# Single-residue replacements in a minibinder against a Stenotrophomonas DUF4375 protein

The starting design is an 85-residue minibinder that lays its β-strands and a connecting loop against a DUF4375 domain-containing protein from Stenotrophomonas. The target sequence may represent one domain of that protein.

Target sequence: MQDQRYFAINALINDVYRGGLDAYFQNSAGGYIAEALAGLGEMQQLDVRDIVLAAQQLLFGNEAMEDHHAQRRLQIYRADGYLDDEVETALDALDGRFYALVDDGQLEELLKAYAERHRLYAAF

Starting design: MEAEAEAIDDNRFRGPVRIDDRLLRMRIKRRPHGYAVFINVDNRNLEAEVLSVERDGNVKTIVFRLPDDSGRIVRLRVRAPPPAR

Backbone model:
């Protein structure tokens, strides 16, 4: 449980920092969103959690997310590979807020402490 | 491989880029630690592995690996439009 939450949040941070929130949702890491949201809630990172939820609503609307990342790409992007301009602009703003909150709140340090508290680095 | 593009703004680029004999639809966007590059391949939006980014004046050189089975490496020069005099 906690090891899946740690993994999910670490993958979320890495993917959003590398490619943005749409990259997260179109990659395999996006399949662990339930674990990421639960872990962010447990760690009292509610503003970060709300940004991820806002991005989910922005990219998928009322459509249920597909489980496989290849199908999520089809839900997110047009056939030409682009987002609608309004969606891309709103997403860029969410990315910026994500980066600011993670940097200011030192989420990566909190995640390390979470892993240490729950002994999550003992596998293999 | 070498390619060139002209951007309308420093943070994002979107449009076709000629790489060898192909026109590939690309999105490039600024991230805290560099740039993200997305390429439409066979109607799929794939993230390319960015290897390096260098800036020289109004030109950014982005080196990335094509996200196809070839794994070829592209050196892309992205030029901002003047007002330069």
């Amino acid at each position: 449980m906690q090891d899946q939450r740690y993994f999910a949040i670490n993958a979320l941070i890495n993917d959003v920092y590398r490619g943005g929130l749409d990259a997260y949702f179109q990659n395999s890491a996006g399949g662990y969103i339930a674990e990421a949201l639960a872990g962010l809630g447990e760690m009292q990172q509610l503003d970060v959690r709300d940004i991820v939820l806002a991005a989910q609503q922005l990219l998928f609307g009322n459509e249920a997310m597909e489980d496989h990342h290849a199908q999520r790409r089809l839900q997110i992007y047009r056939a030409d590979g682009y987002l609608d301009d309004e969606v891309e602009t709103a997403l860029d703003a969410l990315d910026g807020r994500f980066y600011a909150l993670v940097d200011d709140g030192q989420l990566e340090e909190l995640l390390k402490a979470y892993a240490e508290r729950h002994r999550l680095y003992a596998a293999f | 491989m070498e390619a060139e593009a002209e951007a309308i703004d420093d943070n994002r680029f979107r449009g076709p880029v000629r790489i060898d004999d192909r026109l590939l639809r690309m999105r490039i966007k600024r991230r805290p630690h560099g740039y993200a590059v997305f390429i439409n391949v066979d109607n799929r939006n794939l993230e390319a592995e960015v290897l390096s980014v260098e800036r020289d004046g109004n030109v950014k050189t982005i080196v990335f690996r094509l996200p196809d089975d070839s794994g070829r490496i592209v050196r892309l020069r992205v030029r901002a439009p003047p007002p330069a005099r």

Much of the starting interface is charged. Binder R14, R27, K29 and R31 form salt bridges across an acidic surface made up of target D22, D85, E88, D92 and D95, while binder E47 pairs with target R18. Binder R14, G15, R25 and R27 gather around Y82 in a target loop, with binder N40 and N45 further along that loop. Binder P32 and H33 rest against target Y17.

All structures and binding outcomes here are predictions, with no experimental support. Each round compares one binder replacement with the parent, the best design up to that point, and only an improvement is carried forward.

## 1. D9S

D9S seems not to matter for predicted binding. Neither the aspartate nor the serine at this strand 1 position makes a persistent contact with the target, so removing the negative charge appears to offer nothing in this pose. The starting design remains the parent.

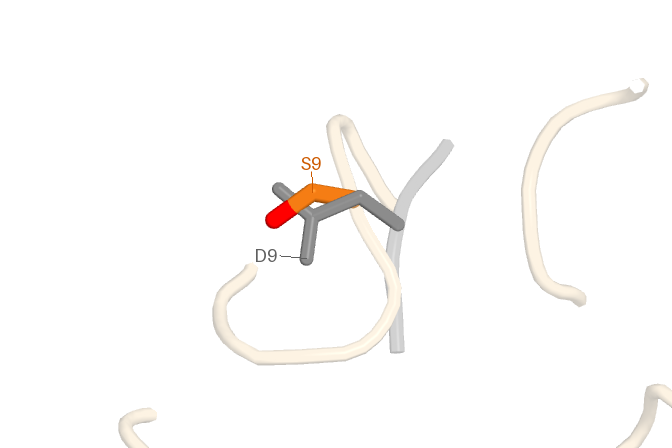
The D9S site, with the old side chain in gray and the new one in orange; target residues, blue in the close-ups, are too distant to be drawn here. Throughout, dashed lines are the polar contacts of just the one model drawn; the discussion ignores those that don't recur across predictions.

## 2. E47P

For the E47P variant, the predicted affinity declines. In the parent, E47 on strand 5 lies against target R18 and forms a salt bridge with it. The variant cannot be placed reliably on the target. Proline has no charge to offer R18 and lacks the backbone NH used in strand pairing, and either could contribute. E47 stays.

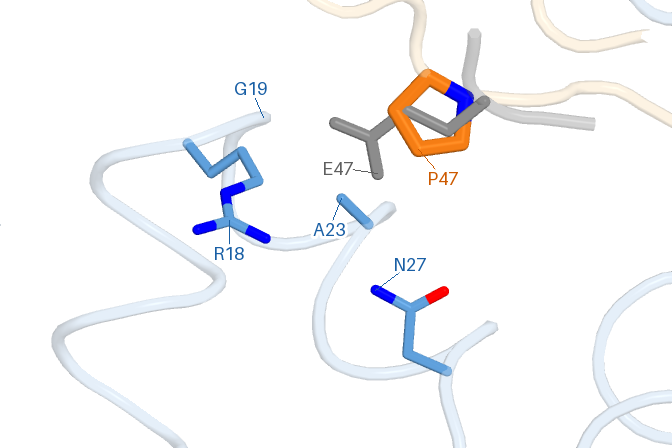
E47P beside target R18, G19, A23 and N27.

## 3. K29H

Modelled binding by the K29H variant trails that of the parent. K29, on strand 3, donates a hydrogen bond to the backbone of target G19 and forms a salt bridge with target D22. Histidine is shorter and mostly uncharged at neutral pH, so it probably cannot serve both partners. Its binding pose is uncertain, and lysine is retained.

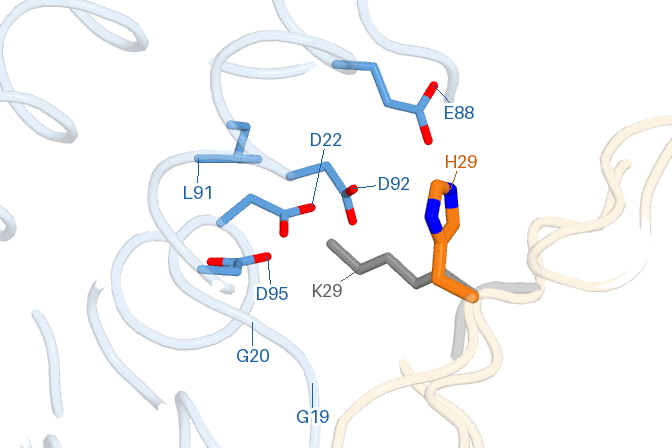
K29H, laid onto the earlier design's pose, with target residues including G19, D22, E88 and D95.

## 4. M26Q

The modelled interface after M26Q is plausibly less stable. Binder M26, on strand 3, only grazes target Y82, and the variant yields no dependable pose. So marginal a contact does not explain the decline, although a polar side chain here might disturb the binder's own packing. The parent is unchanged.

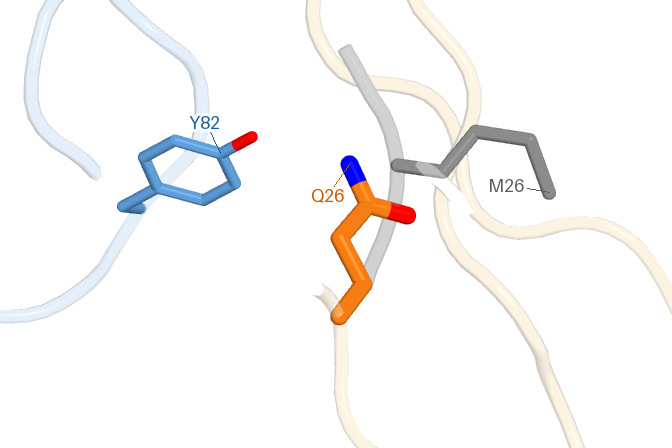
M26Q, laid onto the earlier design's pose, near target Y82.

## 5. N45L

N45L seems to hurt predicted binding. Binder N45, on strand 5, rests against target Y77. Leucine might seem a natural neighbor for an aromatic ring, but the variant does not settle into a clear binding mode. This suggests that the site needs the shape or polarity of the amide, and asparagine is kept.

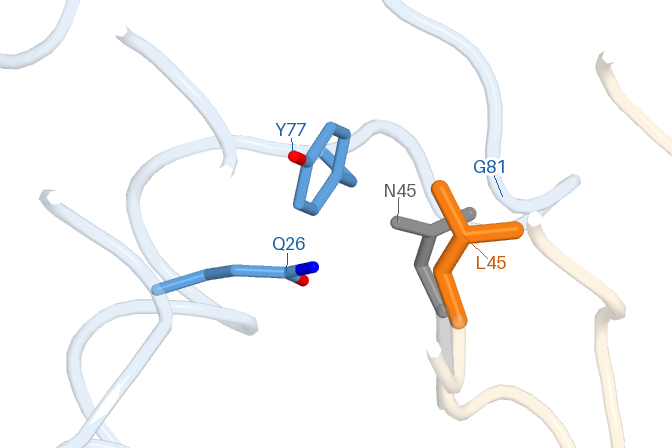
N45L with target Q26, Y77 and G81.

## 6. P16R

For the P16R variant, the predicted affinity improves. The proline on strand 2 only brushes target Y82, and the arginine has no lasting target contact, so the benefit appears indirect. Removing proline may let the strand sit differently.

Binder R12 now meets target D92, and binder N45 gains a hydrogen bond to target Q26. Binder R14 moves away from the like charge of target R78 but loses its hydrogen bond to the backbone of target L83. The backbone bond from binder G15 to target Y82 also goes, and binder D9 comes close to the like charge of target D92. P16R becomes the parent.

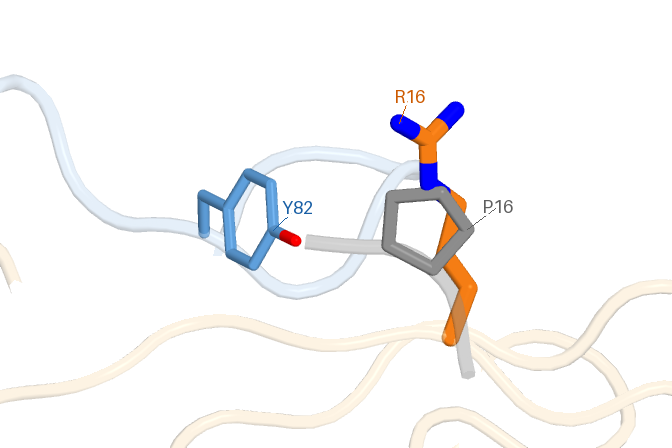
P16R near target Y82.

## 7. N45D

Predicted binding by the N45D variant falls far behind that of the parent. Binder N45 now hydrogen bonds to target Q26 as well as touching target Y77. Aspartate keeps the size of asparagine but exchanges its hydrogen-bond donor for a negative charge, probably a poor trade on a largely acidic target. No reliable pose emerges, and the replacement is dropped.

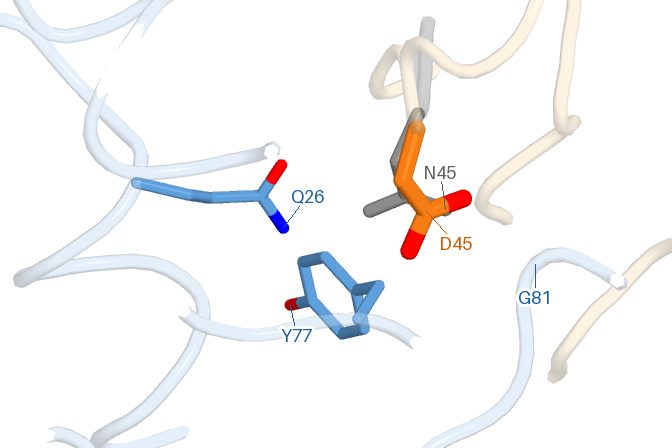
N45D with target Q26, Y77 and G81.

## 8. K29R

The modelled interface after K29R is plausibly much less stable. Arginine preserves the positive charge that binder K29 presents to target D22 and the G19 backbone, yet the variant's placement is uncertain. Taken with histidine, this suggests that the site needs both the reach and the compact charged tip of lysine. K29 stays.

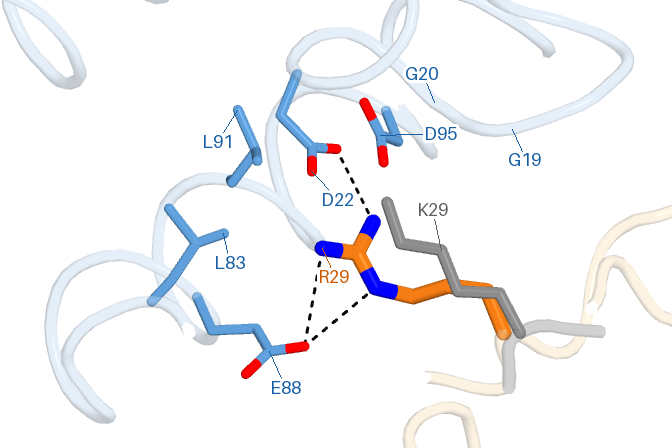
K29R among target residues including G19, G20, D22, E88 and D95.

## 9. N40R

N40R seems to hurt predicted binding. In the parent, N40 on strand 4 hydrogen bonds to the backbone of target A79 and D80 and lies against D80 and G81. Arginine keeps only the G81 contact, and is probably too long to address the backbone in the same way.

The backbone of binder M26 gains a hydrogen bond to target Y82, and binder D9 moves away from target D92. However, binder R12 also loses D92, and binder P32 loses target Y17. The parent is retained.

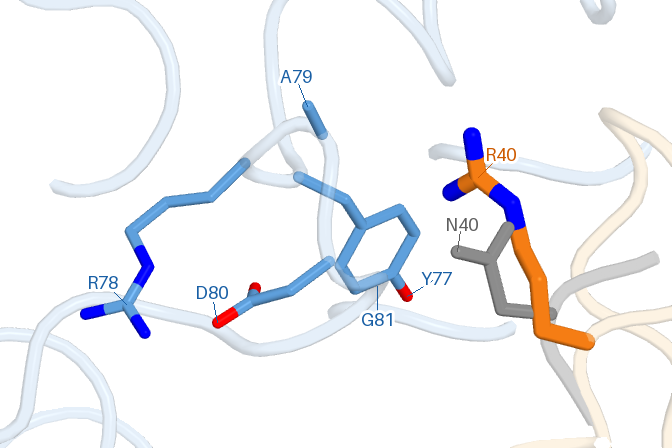
N40R against target Y77, R78, A79, D80 and G81.

## 10. N40D

For the N40D variant, the predicted affinity declines sharply. Aspartate matches the length of binder N40, but it cannot donate hydrogen bonds to the backbone of target A79 and D80, and it brings a negative charge toward D80. The variant has no trustworthy pose. Both replacements at this position point to a need for a short hydrogen-bond donor, and N40 stays.

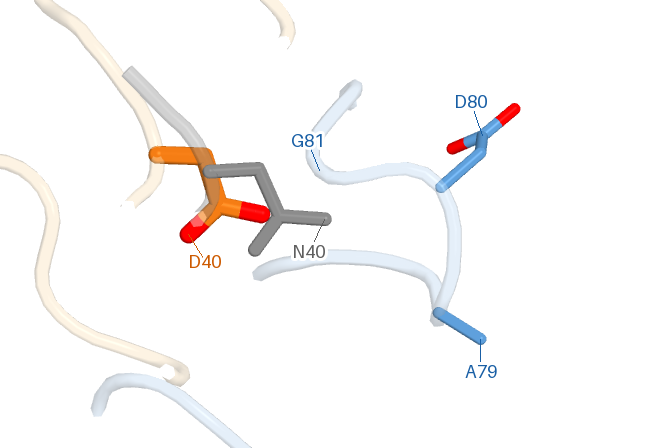
N40D with target A79, D80 and G81.

## 11. R12K

Modelled binding by the R12K variant trails that of the parent by a wide margin. R12, on strand 2, lies across target E88 and D92 and forms a salt bridge with E88. Lysine keeps the charge, but the complex is no longer well defined. The broad, flat guanidinium group of arginine may be needed to span these acidic side chains, and it is retained.

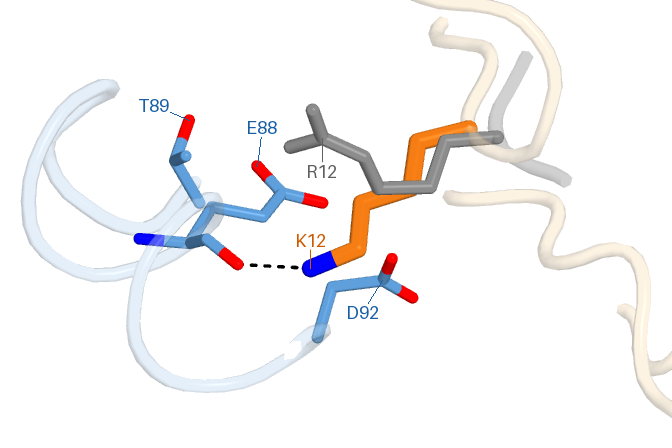
R12K with target E88, T89 and D92.

## 12. N11Y

The modelled interface after N11Y is plausibly far less stable. N11, in a binder loop, makes only a glancing contact with target D92, and the tyrosine variant cannot be positioned with confidence. That contact alone does not account for so large a decline. The ring may crowd the target helix or alter the loop, and the replacement is discarded.

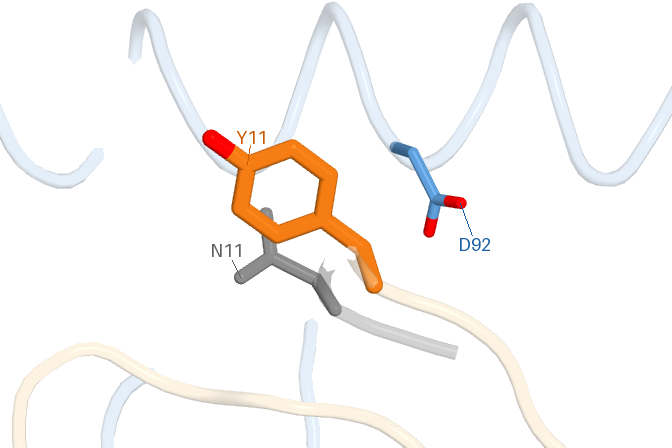
N11Y near target D92.

## 13. E47L

E47L seems to hurt predicted binding. Leucine still lies against target R18 but cannot form the salt bridge made by binder E47.

Elsewhere, binder R31 loses its salt bridges to target D92 and D95 and its hydrogen bond to target Y99. New bonds join binder K29 to target D95, binder R31 to the backbone of target Y17, and binder H33 to target D103, but they apparently do not compensate. With both proline and leucine faring worse, the charge pair with R18 is probably valuable. E47 is kept.

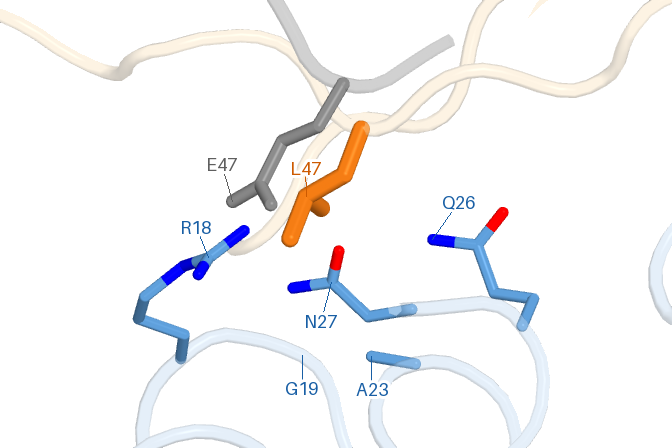
E47L with target R18, G19, A23, Q26 and N27.

## 14. N45K

For the N45K variant, the predicted affinity drops steeply. Lysine puts a long, charged side chain where binder N45 fits against target Q26 and Y77, and no clear binding mode results. A hydrophobic residue and both signs of charge have now fared worse here, suggesting a preference for a small, neutral, polar group. The parent is unchanged.

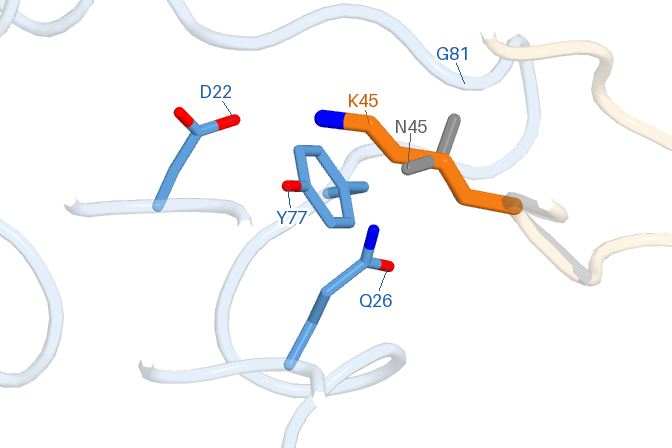
N45K, laid onto the earlier design's pose, with target D22, Q26, Y77 and G81.

## 15. R31I

Predicted binding by the R31I variant surpasses that of the parent. R31, in a binder loop, touches target R18 and G19, forms salt bridges with D92 and D95, and hydrogen bonds to Y99. Isoleucine keeps only the R18 contact.

Binder K29 picks up a salt bridge to target D95, binder N11 hydrogen bonds to target D92, and binder R27 reaches target L83, while binder H33 loses target Y17. A compact nonpolar side chain may suit the neighborhood of R18 better than another positive charge, while leaving the acidic residues free for other partners. R31I is carried forward alongside P16R.

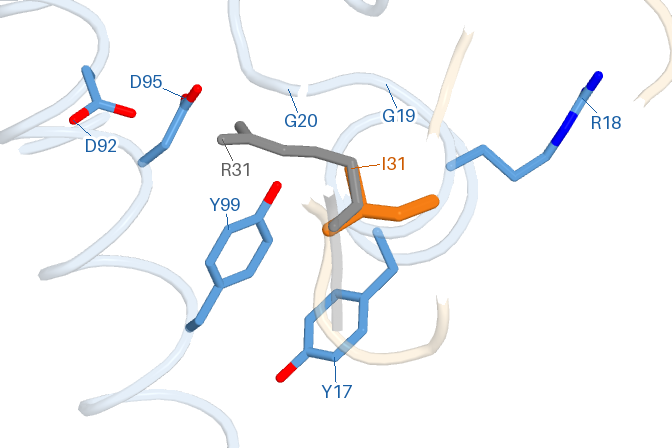
R31I with target Y17, R18, G19, G20, D92, D95 and Y99.

## 16. N45D

The modelled interface after N45D, now made on the parent containing I31, is plausibly much less stable. Binder N45 hydrogen bonds to target Q26 and rests against both Q26 and Y77. As in round 7, the aspartate variant lacks a dependable pose, which supports the inference that this site prefers a neutral amide. Asparagine stays.

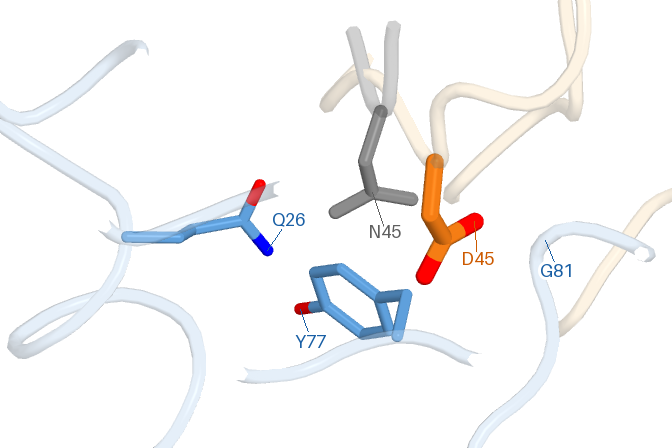
N45D with target Q26, Y77 and G81.

## 17. D9S

D9S seems to help predicted binding greatly. In this parent, binder D9 lies close to the like charge of target D92. Serine removes that repulsion, hydrogen bonds to D92, and sits against both T89 and D92.

Its neighbors engage too: binder I8 meets target D85 and E88, and the backbone of binder D10 hydrogen bonds to target D92. The salt bridge from binder R14 to target E88 is lost, as are the contacts of binder F38 with target A23 and binder N45 with target Y77.

The same replacement made no clear difference in round 1, when position 9 had no stable target contact. Its value probably depends on the intervening replacements, as D9 first approached D92 after P16R. The variant becomes the parent.

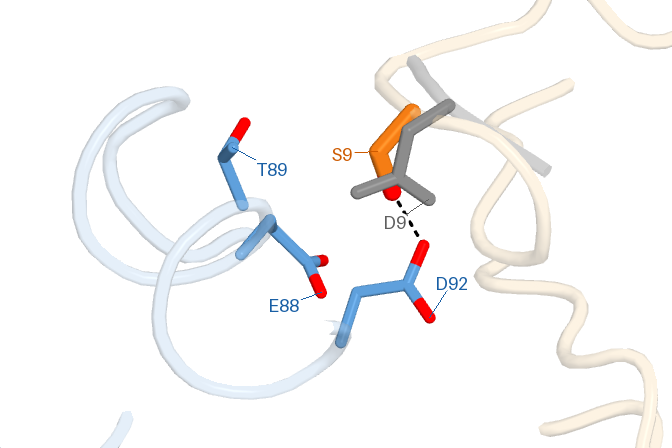
D9S with target E88, T89 and D92, the old binder laid onto the new pose.

## 18. R44Q

For the R44Q variant, the predicted affinity holds steady. Neither side chain at this strand 5 position has a sustained contact with the target, which probably explains why the charge is dispensable. R44 remains in the parent.

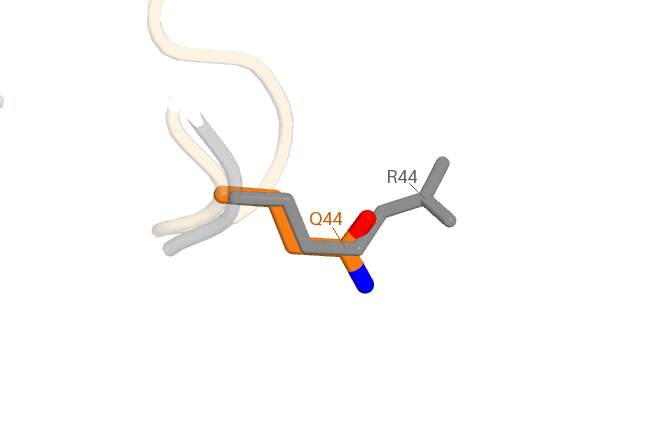
The R44Q site, with no target residue close enough to be drawn.

## 19. D10P

Modelled binding by the D10P variant resembles that of the parent. D10, in a binder loop, hydrogen bonds to target D92 through its backbone, whereas proline has no backbone NH and only skims D92. The neighboring bonds to D92 may make this one dispensable. The replacement is not adopted.

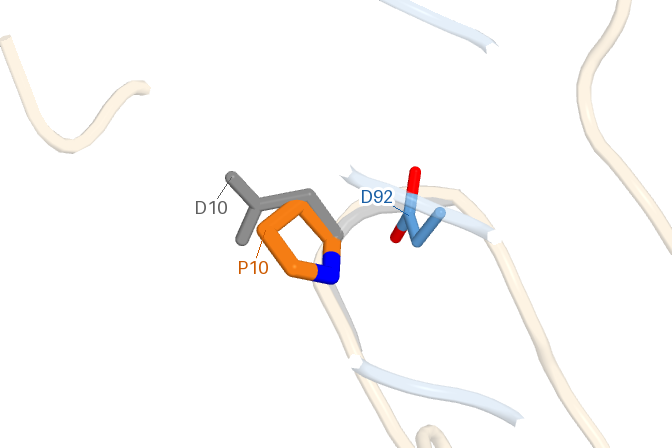
D10P near target D92.

## The best design and what the target favors

The best design carries D9S, P16R and R31I. It is predicted to bind far better than the starting design, and its interface is modelled with confidence.

Final design: MEAEAEAISDNRFRGRVRIDDRLLRMRIKRIPHGYAVFINVDNRNLEAEVLSVERDGNVKTIVFRLPDDSGRIVRLRVRAPPPAR

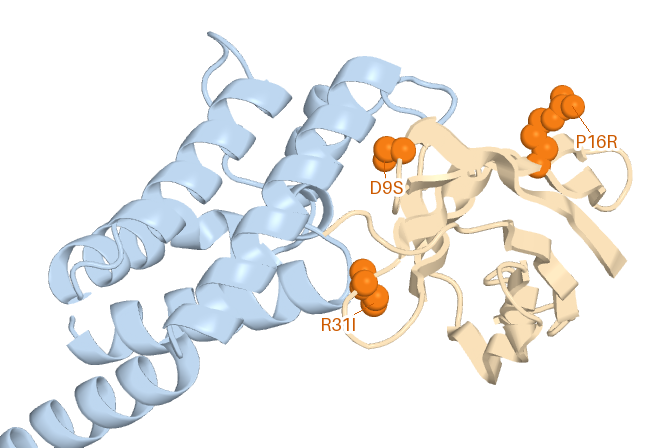
The whole final complex, with the target in pale blue, the binder in pale orange and the side chains that differ from the start as orange spheres.

The predictions favor positive charge placed precisely on the target's acidic surface. In the best design, binder R12 bridges to target D22, E88 and D95, R27 to D22 and E88, R14 to D85, and K29 to D22. Charge alone appears insufficient, since position 12 prefers arginine to lysine and position 29 prefers lysine to arginine or histidine. Target D92 is served by neutral hydrogen-bonding groups, notably binder S9 and N11, while target Y82 is contacted by binder R14, G15, R25 and R27.

Small neutral amides are favored at binder position 40, against the backbone of target A79 and D80, and at position 45, beside target Q26. Target R18 is best met by glutamate at binder position 47 and isoleucine at 31, with binder P32 resting on target Y17 and Y99. Arginine is preferred to proline at position 16, apparently for indirect reasons.

The predictions disfavor aspartate at position 9 once it lies near target D92, charged residues at 40 or 45, leucine at 45, and loss of the acid at 47. Tyrosine at 11 and glutamine at 26 are also best avoided, although those positions had little target contact when they were changed.